# Reading a Nanobody Interface, One Change at a Time

The target is the Surface-adhesin protein E-like domain-containing protein from Nitrospirota, and the binder is a nanobody. Each chain is numbered sequentially as shown.

Target sequence: MHAEWVAVEKNNELAGIMTVYVDPDTIRRKGNLVTMWQLIDFMTMQGGRSPSRFSSTKIQKEFDCAEERLRLLAFTNFWGNMGTGEPSGAYVEGGNWVAVEPDSINQALWEVACNKQ

Starting nanobody: QVQLVESGGGLVQAGGSLRLSCAASGNISSINVMGWYRQTPGSQRELVATIAANGGFDAGNTNYVDSVKGRFTISGDNAKNTVYLQMSSLKPEDTAVYYCNLLDYRRILLGETRYWGQGTQVTVSS

All the structures and binding outcomes that follow were computed, not measured at the bench.

## Trial 1: Thr50Glu and Asn54Leu

Let's begin in the binder's CDR2 loop, with the starting design as the reference. Two changes came together, Thr50Glu and Asn54Leu. Thr50 had no steady contact with the target, and Asn54 only grazed the target's Ser52.

The variant was predicted to be deleterious, so the reference stayed as it was. The model no longer settled on a reliable placement, which leaves no new contacts to read. One possible reason is that Leu54 put a greasy side chain beside a polar serine, but the pair was never separated.

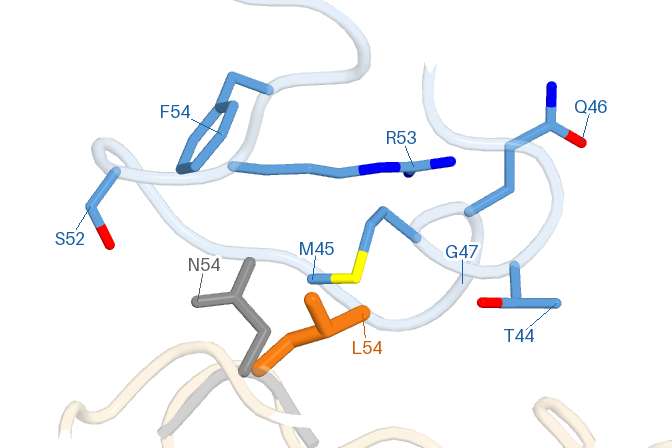
Close-up of Asn54Leu, with the variant laid onto the earlier design's pose; the old side chain is gray, the new one orange, and the target's residues, including Ser52, Gly47 and Arg53, are blue. In every panel, a dashed line is a polar contact in that particular model; the discussion ignores those that don't recur across predictions.

## Trial 2: Tyr105Ser

Now to CDR3, and a single change, Tyr105Ser. In the reference, Tyr105 lay against the target's Phe42 and Phe54 and hydrogen-bonded to its Thr57 and Asn77.

This change was predicted to be deleterious, and the reference was kept. Again the model gave no dependable pose. Serine is small and polar, so the likely loss was the broad nonpolar surface that had covered those phenylalanines.

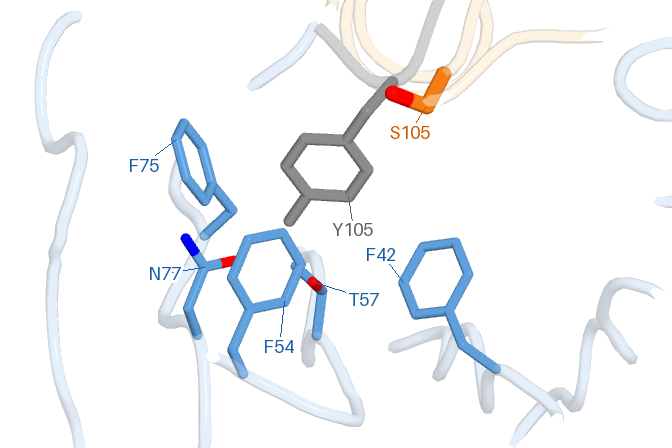
Close-up of Tyr105Ser, with the target's Phe42, Phe54, Thr57, Phe75 and Asn77.

## Trial 3: Asn54Asp and Arg114Thr

The next variant paired Asn54Asp in CDR2 with Arg114Thr in CDR3. Asn54 still just grazed the target's Ser52. Arg114 did more: its side chain hydrogen-bonded to the backbone of the target's Glu13 and rested against that residue.

Together, the changes were predicted to be beneficial, and both were carried forward into a new reference. Asp54 lightly touched the target's Gly48 and Ser52, while Thr114 made only slight contact with its Leu14. These contacts don't explain the gain, since a hydrogen bond was given up, and the trial can't say which change mattered.

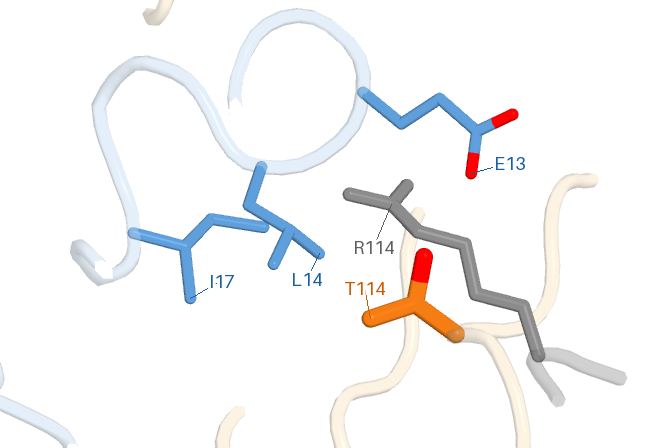
Close-up of Arg114Thr, with the target's Glu13, Leu14 and Ile17.

## Trial 4: Leu109Trp

Staying in CDR3, we come to Leu109Trp. Leu109 nestled against the target's Ile59 and Phe75, a thoroughly nonpolar neighborhood.

The change was predicted to be strongly deleterious, and the reference did not move. No trustworthy pose emerged. Tryptophan is nonpolar enough for such a setting, so its much greater size is the more likely problem.

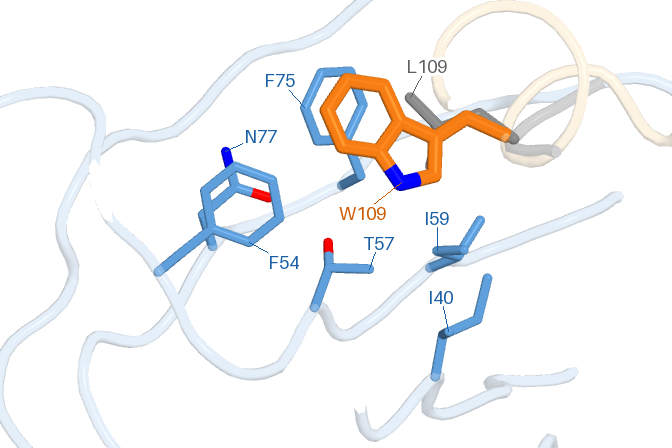
Close-up of Leu109Trp, with the target's Ile40, Phe54, Thr57, Ile59, Phe75 and Asn77.

## Trial 5: Tyr105Gly

Back to position 105, this time with glycine. The reference tyrosine still covered the target's Phe42 and Phe54 and hydrogen-bonded to Thr57 and Asn77.

Tyr105Gly was predicted to be strongly deleterious, so Tyr105 remained. The modelled complex lost its well-defined placement. Glycine has no side chain to cover the phenylalanines, which probably accounts for much of the damage.

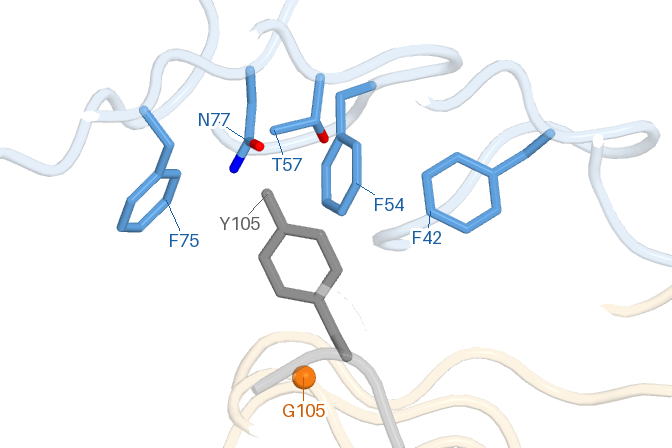
Close-up of Tyr105Gly, with the target's Phe42, Phe54, Thr57, Phe75 and Asn77.

## Trial 6: Tyr105Asn and Ile108Phe

Here two CDR3 changes arrived at once: Tyr105Asn and Ile108Phe. Tyr105 had the contacts we have just seen, and Ile108 sat against the target's Met18.

The pair was predicted to be deleterious, and neither change was kept. The model could not place the variant with confidence. Asparagine is a poor substitute for tyrosine's nonpolar bulk, which may be part of the reason, though Ile108Phe could have contributed too.

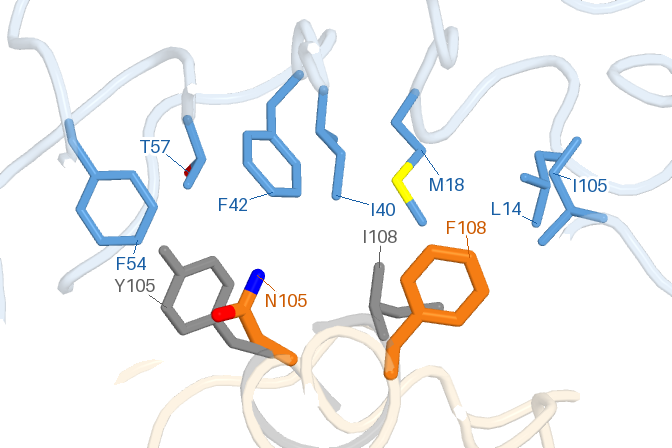
Close-up of Ile108Phe and Tyr105Asn, with the target's Leu14, Met18, Ile40, Phe42, Phe54, Thr57 and Ile105.

## Trial 7: Asp58Asn and Thr113Arg

This variant joined Asp58Asn in CDR2 to Thr113Arg in CDR3. Asp58 lightly touched the target's Gly48 and Arg49, and Thr113 brushed its Glu13.

The outcome was predicted to be deleterious, leaving the reference unchanged. The whole pose shifted, and neither Asn58 nor Arg113 found a steady partner. Asparagine lacks aspartate's negative charge, which may have mattered so close to an arginine, but the two changes can't be told apart.

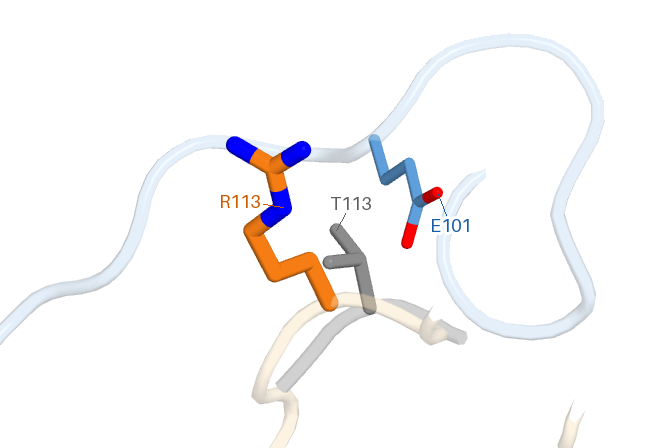
Close-up of Thr113Arg, with the old binder laid onto the new pose and the target's Glu101 drawn.

## Trial 8: Arg106Ser

A single CDR3 change came next, Arg106Ser. Arg106 made only passing contact with the target's Phe75.

It was predicted to be strongly beneficial, and Ser106 joined the reference. The serine itself had no steady contact. The gains appeared elsewhere: the binder's Asp58 formed a salt bridge with the target's Arg53, and Thr114 settled against Ile17. Perhaps removing a long, charged side chain from beside a phenylalanine let the rest of the interface fit better.

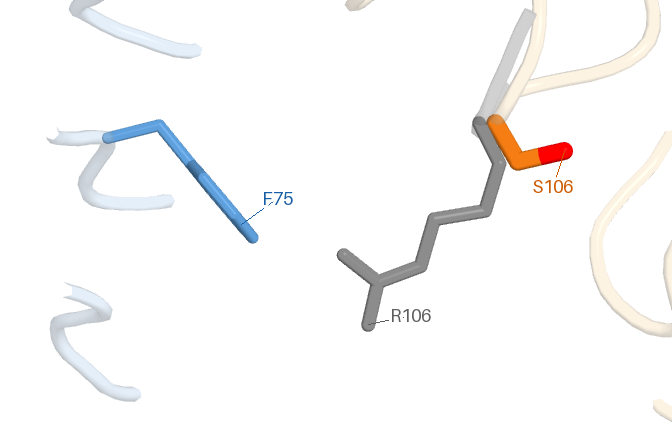
Close-up of Arg106Ser, with the target's Phe75.

## Trial 9: Leu110Val and Thr113Tyr

Two more CDR3 changes followed, Leu110Val and Thr113Tyr. Leu110 hydrogen-bonded through its backbone to the target's Asn106, while Thr113 lightly touched Glu13 and Ile105.

The variant was predicted to be strongly deleterious, and the reference held. Yet Tyr113 looked busy, lying against the target's Leu14, Met18, Val20 and Ile105 and hydrogen-bonding to Lys61. Val110 made only light contacts, among them Lys61 and Asn106, and the binder's Leu109 gained packing on Leu72. Against that, the binder's Asn61 lost its hydrogen bond to the backbone of Gly47 and its packing on Arg53, and Thr114 came away from Ile17. The bulky tyrosine may have won local contacts at the expense of others.

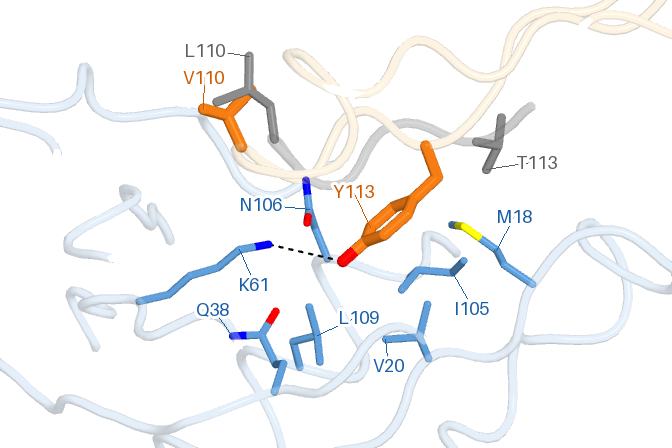
Close-up of Thr113Tyr and Leu110Val, with the target's Met18, Val20, Gln38, Lys61, Ile105, Asn106 and Leu109.

## Trial 10: Val33Thr and Ala53Ser

Now CDR1 and CDR2 changed together, through Val33Thr and Ala53Ser. Val33 lay against the target's Thr44, and Ala53 grazed its Gly47.

The pair was predicted to be beneficial, and both changes entered the reference. Thr33 hydrogen-bonded to the target's Gln46, and Ser53 lightly touched Gly47 and Gly48. Exchanging a nonpolar valine for a threonine that can pair with a polar glutamine is a plausible reason, although the contribution of Ser53 was not isolated.

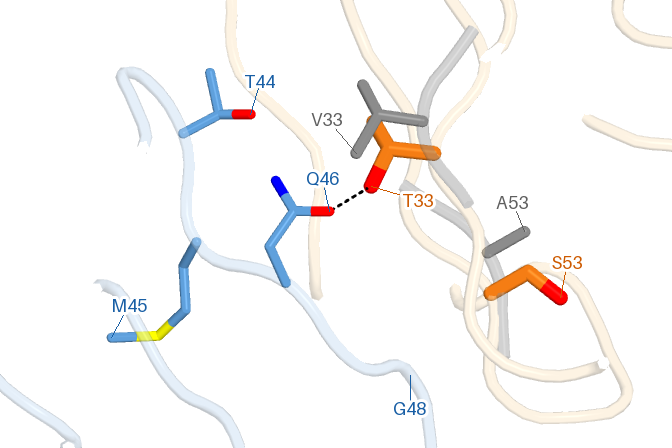
Close-up of Val33Thr and Ala53Ser, with the target's Thr44, Met45, Gln46 and Gly48.

## Trial 11: Ser53Ala and Tyr105Ile

This variant put alanine back at position 53 and added Tyr105Ile. Ser53 had its light contacts with Gly47 and Gly48. Tyr105 by now lay against the target's Phe42, Phe54, Thr57 and Phe75, with hydrogen bonds to Thr57 and Asn77.

The combination was predicted to be neutral, and the reference was retained. Ala53 touched the same glycines. Ile105 still covered Phe42 and Phe54 but lost the hydrogen bonds, while the binder's Asp54 gained one to the target's Ser52. Isoleucine's nonpolar bulk probably preserved much of what tyrosine had supplied.

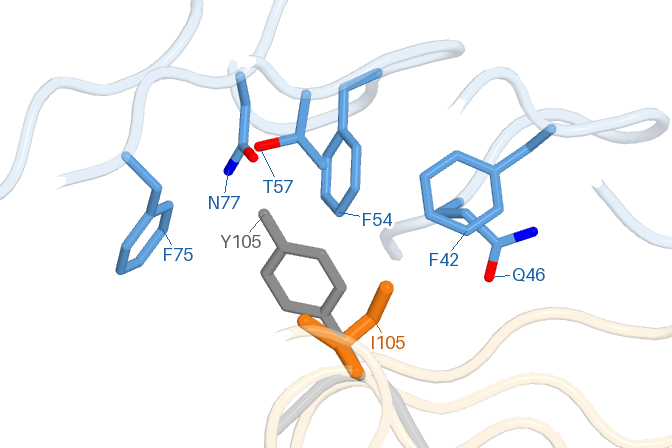
Close-up of Tyr105Ile, with the target's Phe42, Gln46, Phe54, Thr57, Phe75 and Asn77.

## Trial 12: Thr114Glu

At the end of CDR3 we tried Thr114Glu. Thr114 rested against the target's Ile17.

The prediction was neutral, so Thr114 stayed. Glu114 only skimmed the target's Leu14, Ala15 and Met18, but the binder's Leu103 picked up packing on Ile17 and Met18. That new nonpolar contact may have offset what threonine gave up.

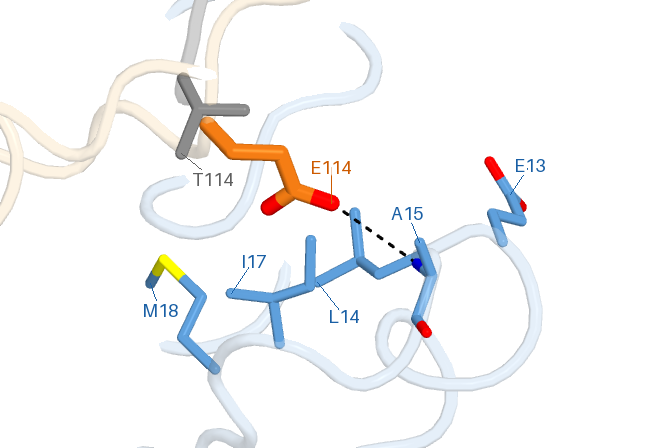
Close-up of Thr114Glu, with the target's Glu13, Leu14, Ala15, Ile17 and Met18.

## Trial 13: Asp58Trp and Ile108Trp

Two tryptophans went in together, Asp58Trp in CDR2 and Ile108Trp in CDR3. Asp58 packed on the target's Gly48 and held its salt bridge with Arg53; Ile108 sat against Met18.

This was predicted to be strongly deleterious, and the reference was untouched. The pose shifted. Trp108 covered the target's Met18, Val20 and Ile105, but Trp58 had no steady contact. The binder's Thr33 traded its hydrogen bond with Gln46 for packing on Ile17; Tyr37 moved from Ile17 to Glu13, hydrogen-bonding to its backbone; and Asp54 left Gly47. Loss of the charge pairing with Arg53 likely hurt, though the bulk at 108 may have as well.

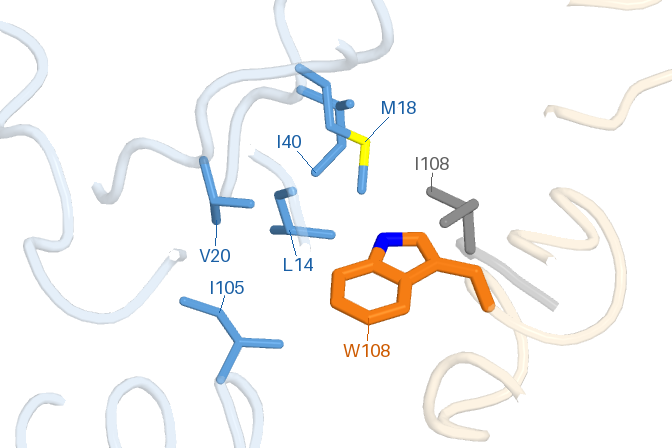
Close-up of Ile108Trp, with the target's Leu14, Met18, Val20, Ile40 and Ile105.

## Trial 14: Thr50Tyr and Leu109Phe

Next came Thr50Tyr in CDR2 with Leu109Phe in CDR3. Thr50 just touched the target's Thr44. Leu109 packed on Ile59 and Phe75, and its backbone hydrogen-bonded to Lys61.

The pair was predicted to be strongly deleterious, and the reference stood. No reliable pose was found. Both new side chains are large and aromatic, so crowding is a reasonable suspicion, but which one was responsible remains open.

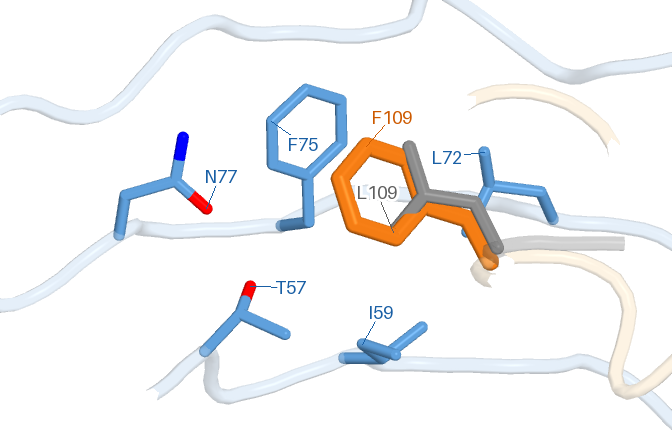
Close-up of Leu109Phe, with the target's Thr57, Ile59, Leu72, Phe75 and Asn77.

## Trial 15: Thr50Ile and Tyr105Gly

Glycine returned to position 105, now alongside Thr50Ile. Thr50 again had its slight contact with Thr44, and Tyr105 its packing on Phe42, Phe54, Thr57 and Phe75 and its hydrogen bonds to Thr57 and Asn77.

The result was predicted to be strongly deleterious, and neither change was adopted. The placement became uncertain once more. Losing the whole tyrosine side chain is a likely cause, with Thr50Ile's share unknown.

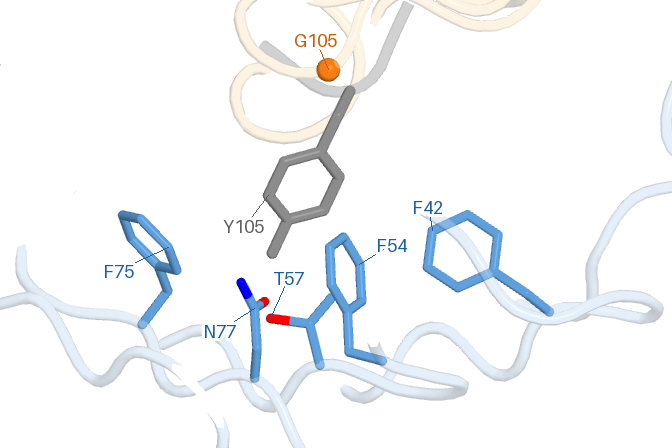
Close-up of Tyr105Gly, with the target's Phe42, Phe54, Thr57, Phe75 and Asn77.

## Trial 16: Leu109Val

Position 109 then received a smaller side chain, Leu109Val. Leu109 had its packing on Ile59 and Phe75 and its backbone hydrogen bond to Lys61.

The change was predicted to be neutral, and Leu109 stayed in the reference. Val109 packed on the target's Ile59, Leu72 and Phe75 and kept the backbone bond. Valine is also aliphatic and compact, which probably explains why so little changed.

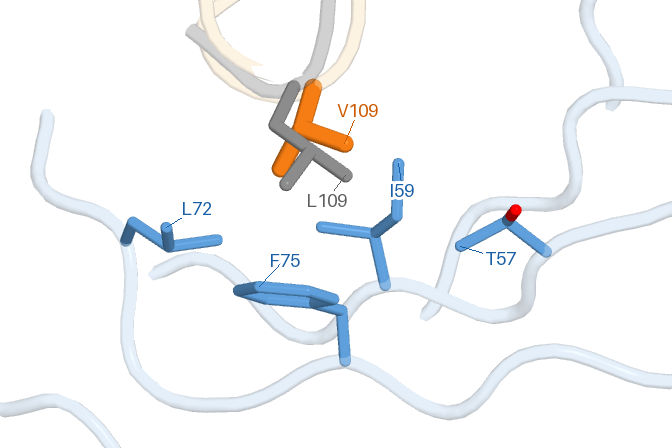
Close-up of Leu109Val, with the target's Thr57, Ile59, Leu72 and Phe75.

## Trial 17: Leu103Val and Tyr105Trp

Two CDR3 changes were combined here, Leu103Val and Tyr105Trp. Leu103 packed on the target's Phe42 and Gln46, and Tyr105 kept its familiar contacts with the phenylalanines, Thr57 and Asn77.

They were predicted to be deleterious, and the reference remained. Val103 moved to Met18. Trp105 packed on Phe54, Phe75 and Asn77, but the hydrogen bonds were gone and neither new residue packed on Phe42. That lost cover may be the reason, without telling us which change was more harmful.

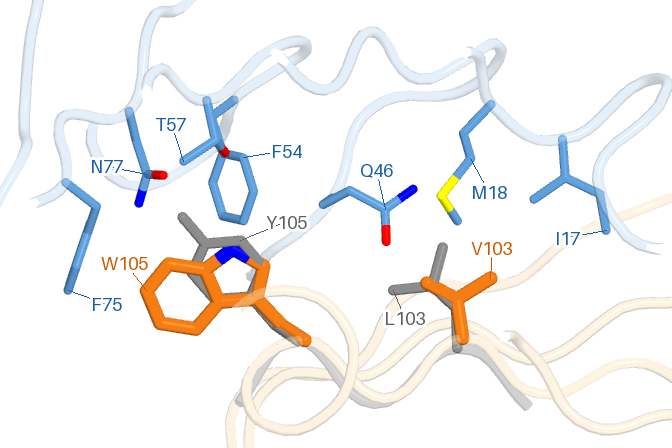
Close-up of Tyr105Trp and Leu103Val, with the target's Ile17, Met18, Gln46, Phe54, Thr57, Phe75 and Asn77.

## Trial 18: Ile108Ser

Ile108Ser changed one CDR3 residue, whose contact was with the target's Met18.

It was predicted to be neutral, and the reference kept Ile108. Ser108 still packed on Met18, and the binder's Leu103 gained contact with Ile17. The preserved and added packing may have made up for serine's smaller nonpolar surface.

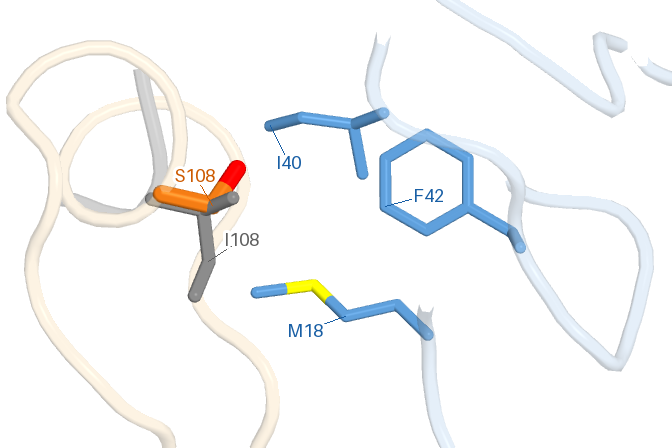
Close-up of Ile108Ser, with the target's Met18, Ile40 and Phe42.

## The design that came through

The overall best was the variant from Trial 10, carrying Val33Thr, Ala53Ser, Asn54Asp, Arg106Ser and Arg114Thr. It was predicted to be a strong improvement on the starting design, with a confident modelled interface.

Final nanobody: QVQLVESGGGLVQAGGSLRLSCAASGNISSINTMGWYRQTPGSQRELVATIASDGGFDAGNTNYVDSVKGRFTISGDNAKNTVYLQMSSLKPEDTAVYYCNLLDYSRILLGETTYWGQGTQVTVSS

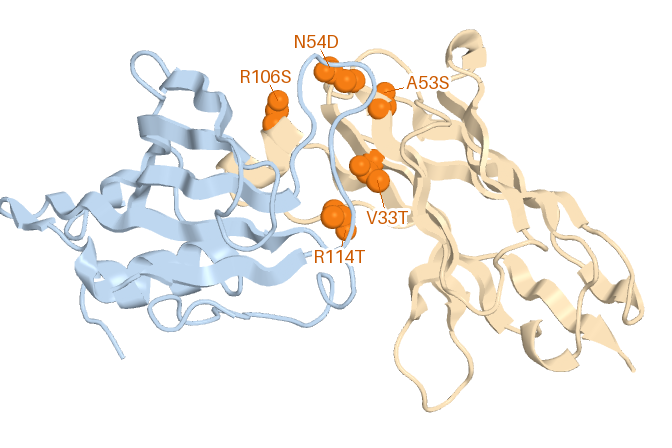
The whole final complex, with the target in pale blue, the binder in pale orange, and the side chains that differ from the start as orange spheres.

## What this target wants from a binder

The predictions favor a CDR3 that presents nonpolar side chains of the right size. Position 105 should cover the target's Phe42 and Phe54. Tyrosine did this best, and isoleucine was tolerated alongside Ser53Ala, so bulk seems to matter more than the hydrogen bonds. Small or polar replacements are best avoided; tryptophan also fared badly, though only together with Leu103Val.

Position 109 wants a compact aliphatic residue, leucine or valine, against Ile59 and Phe75. Tryptophan failed there alone, and phenylalanine failed in a pair. Position 108 is more forgiving, accepting isoleucine or serine over Met18, while large aromatics there appeared only in losing pairs. Position 106 favored serine over arginine beside Phe75. Position 114 accepted threonine or glutamate.

In CDR2, an aspartate at 58 suits the target's Arg53, and both variants that removed it did worse, each with a second change present. Asp54 and Thr33, the latter facing Gln46, belong to favored combinations but were never tested alone. Changes at 50, 110 and 113 occurred only in losing pairs, so leaving those positions alone is the cautious choice, not a proven rule.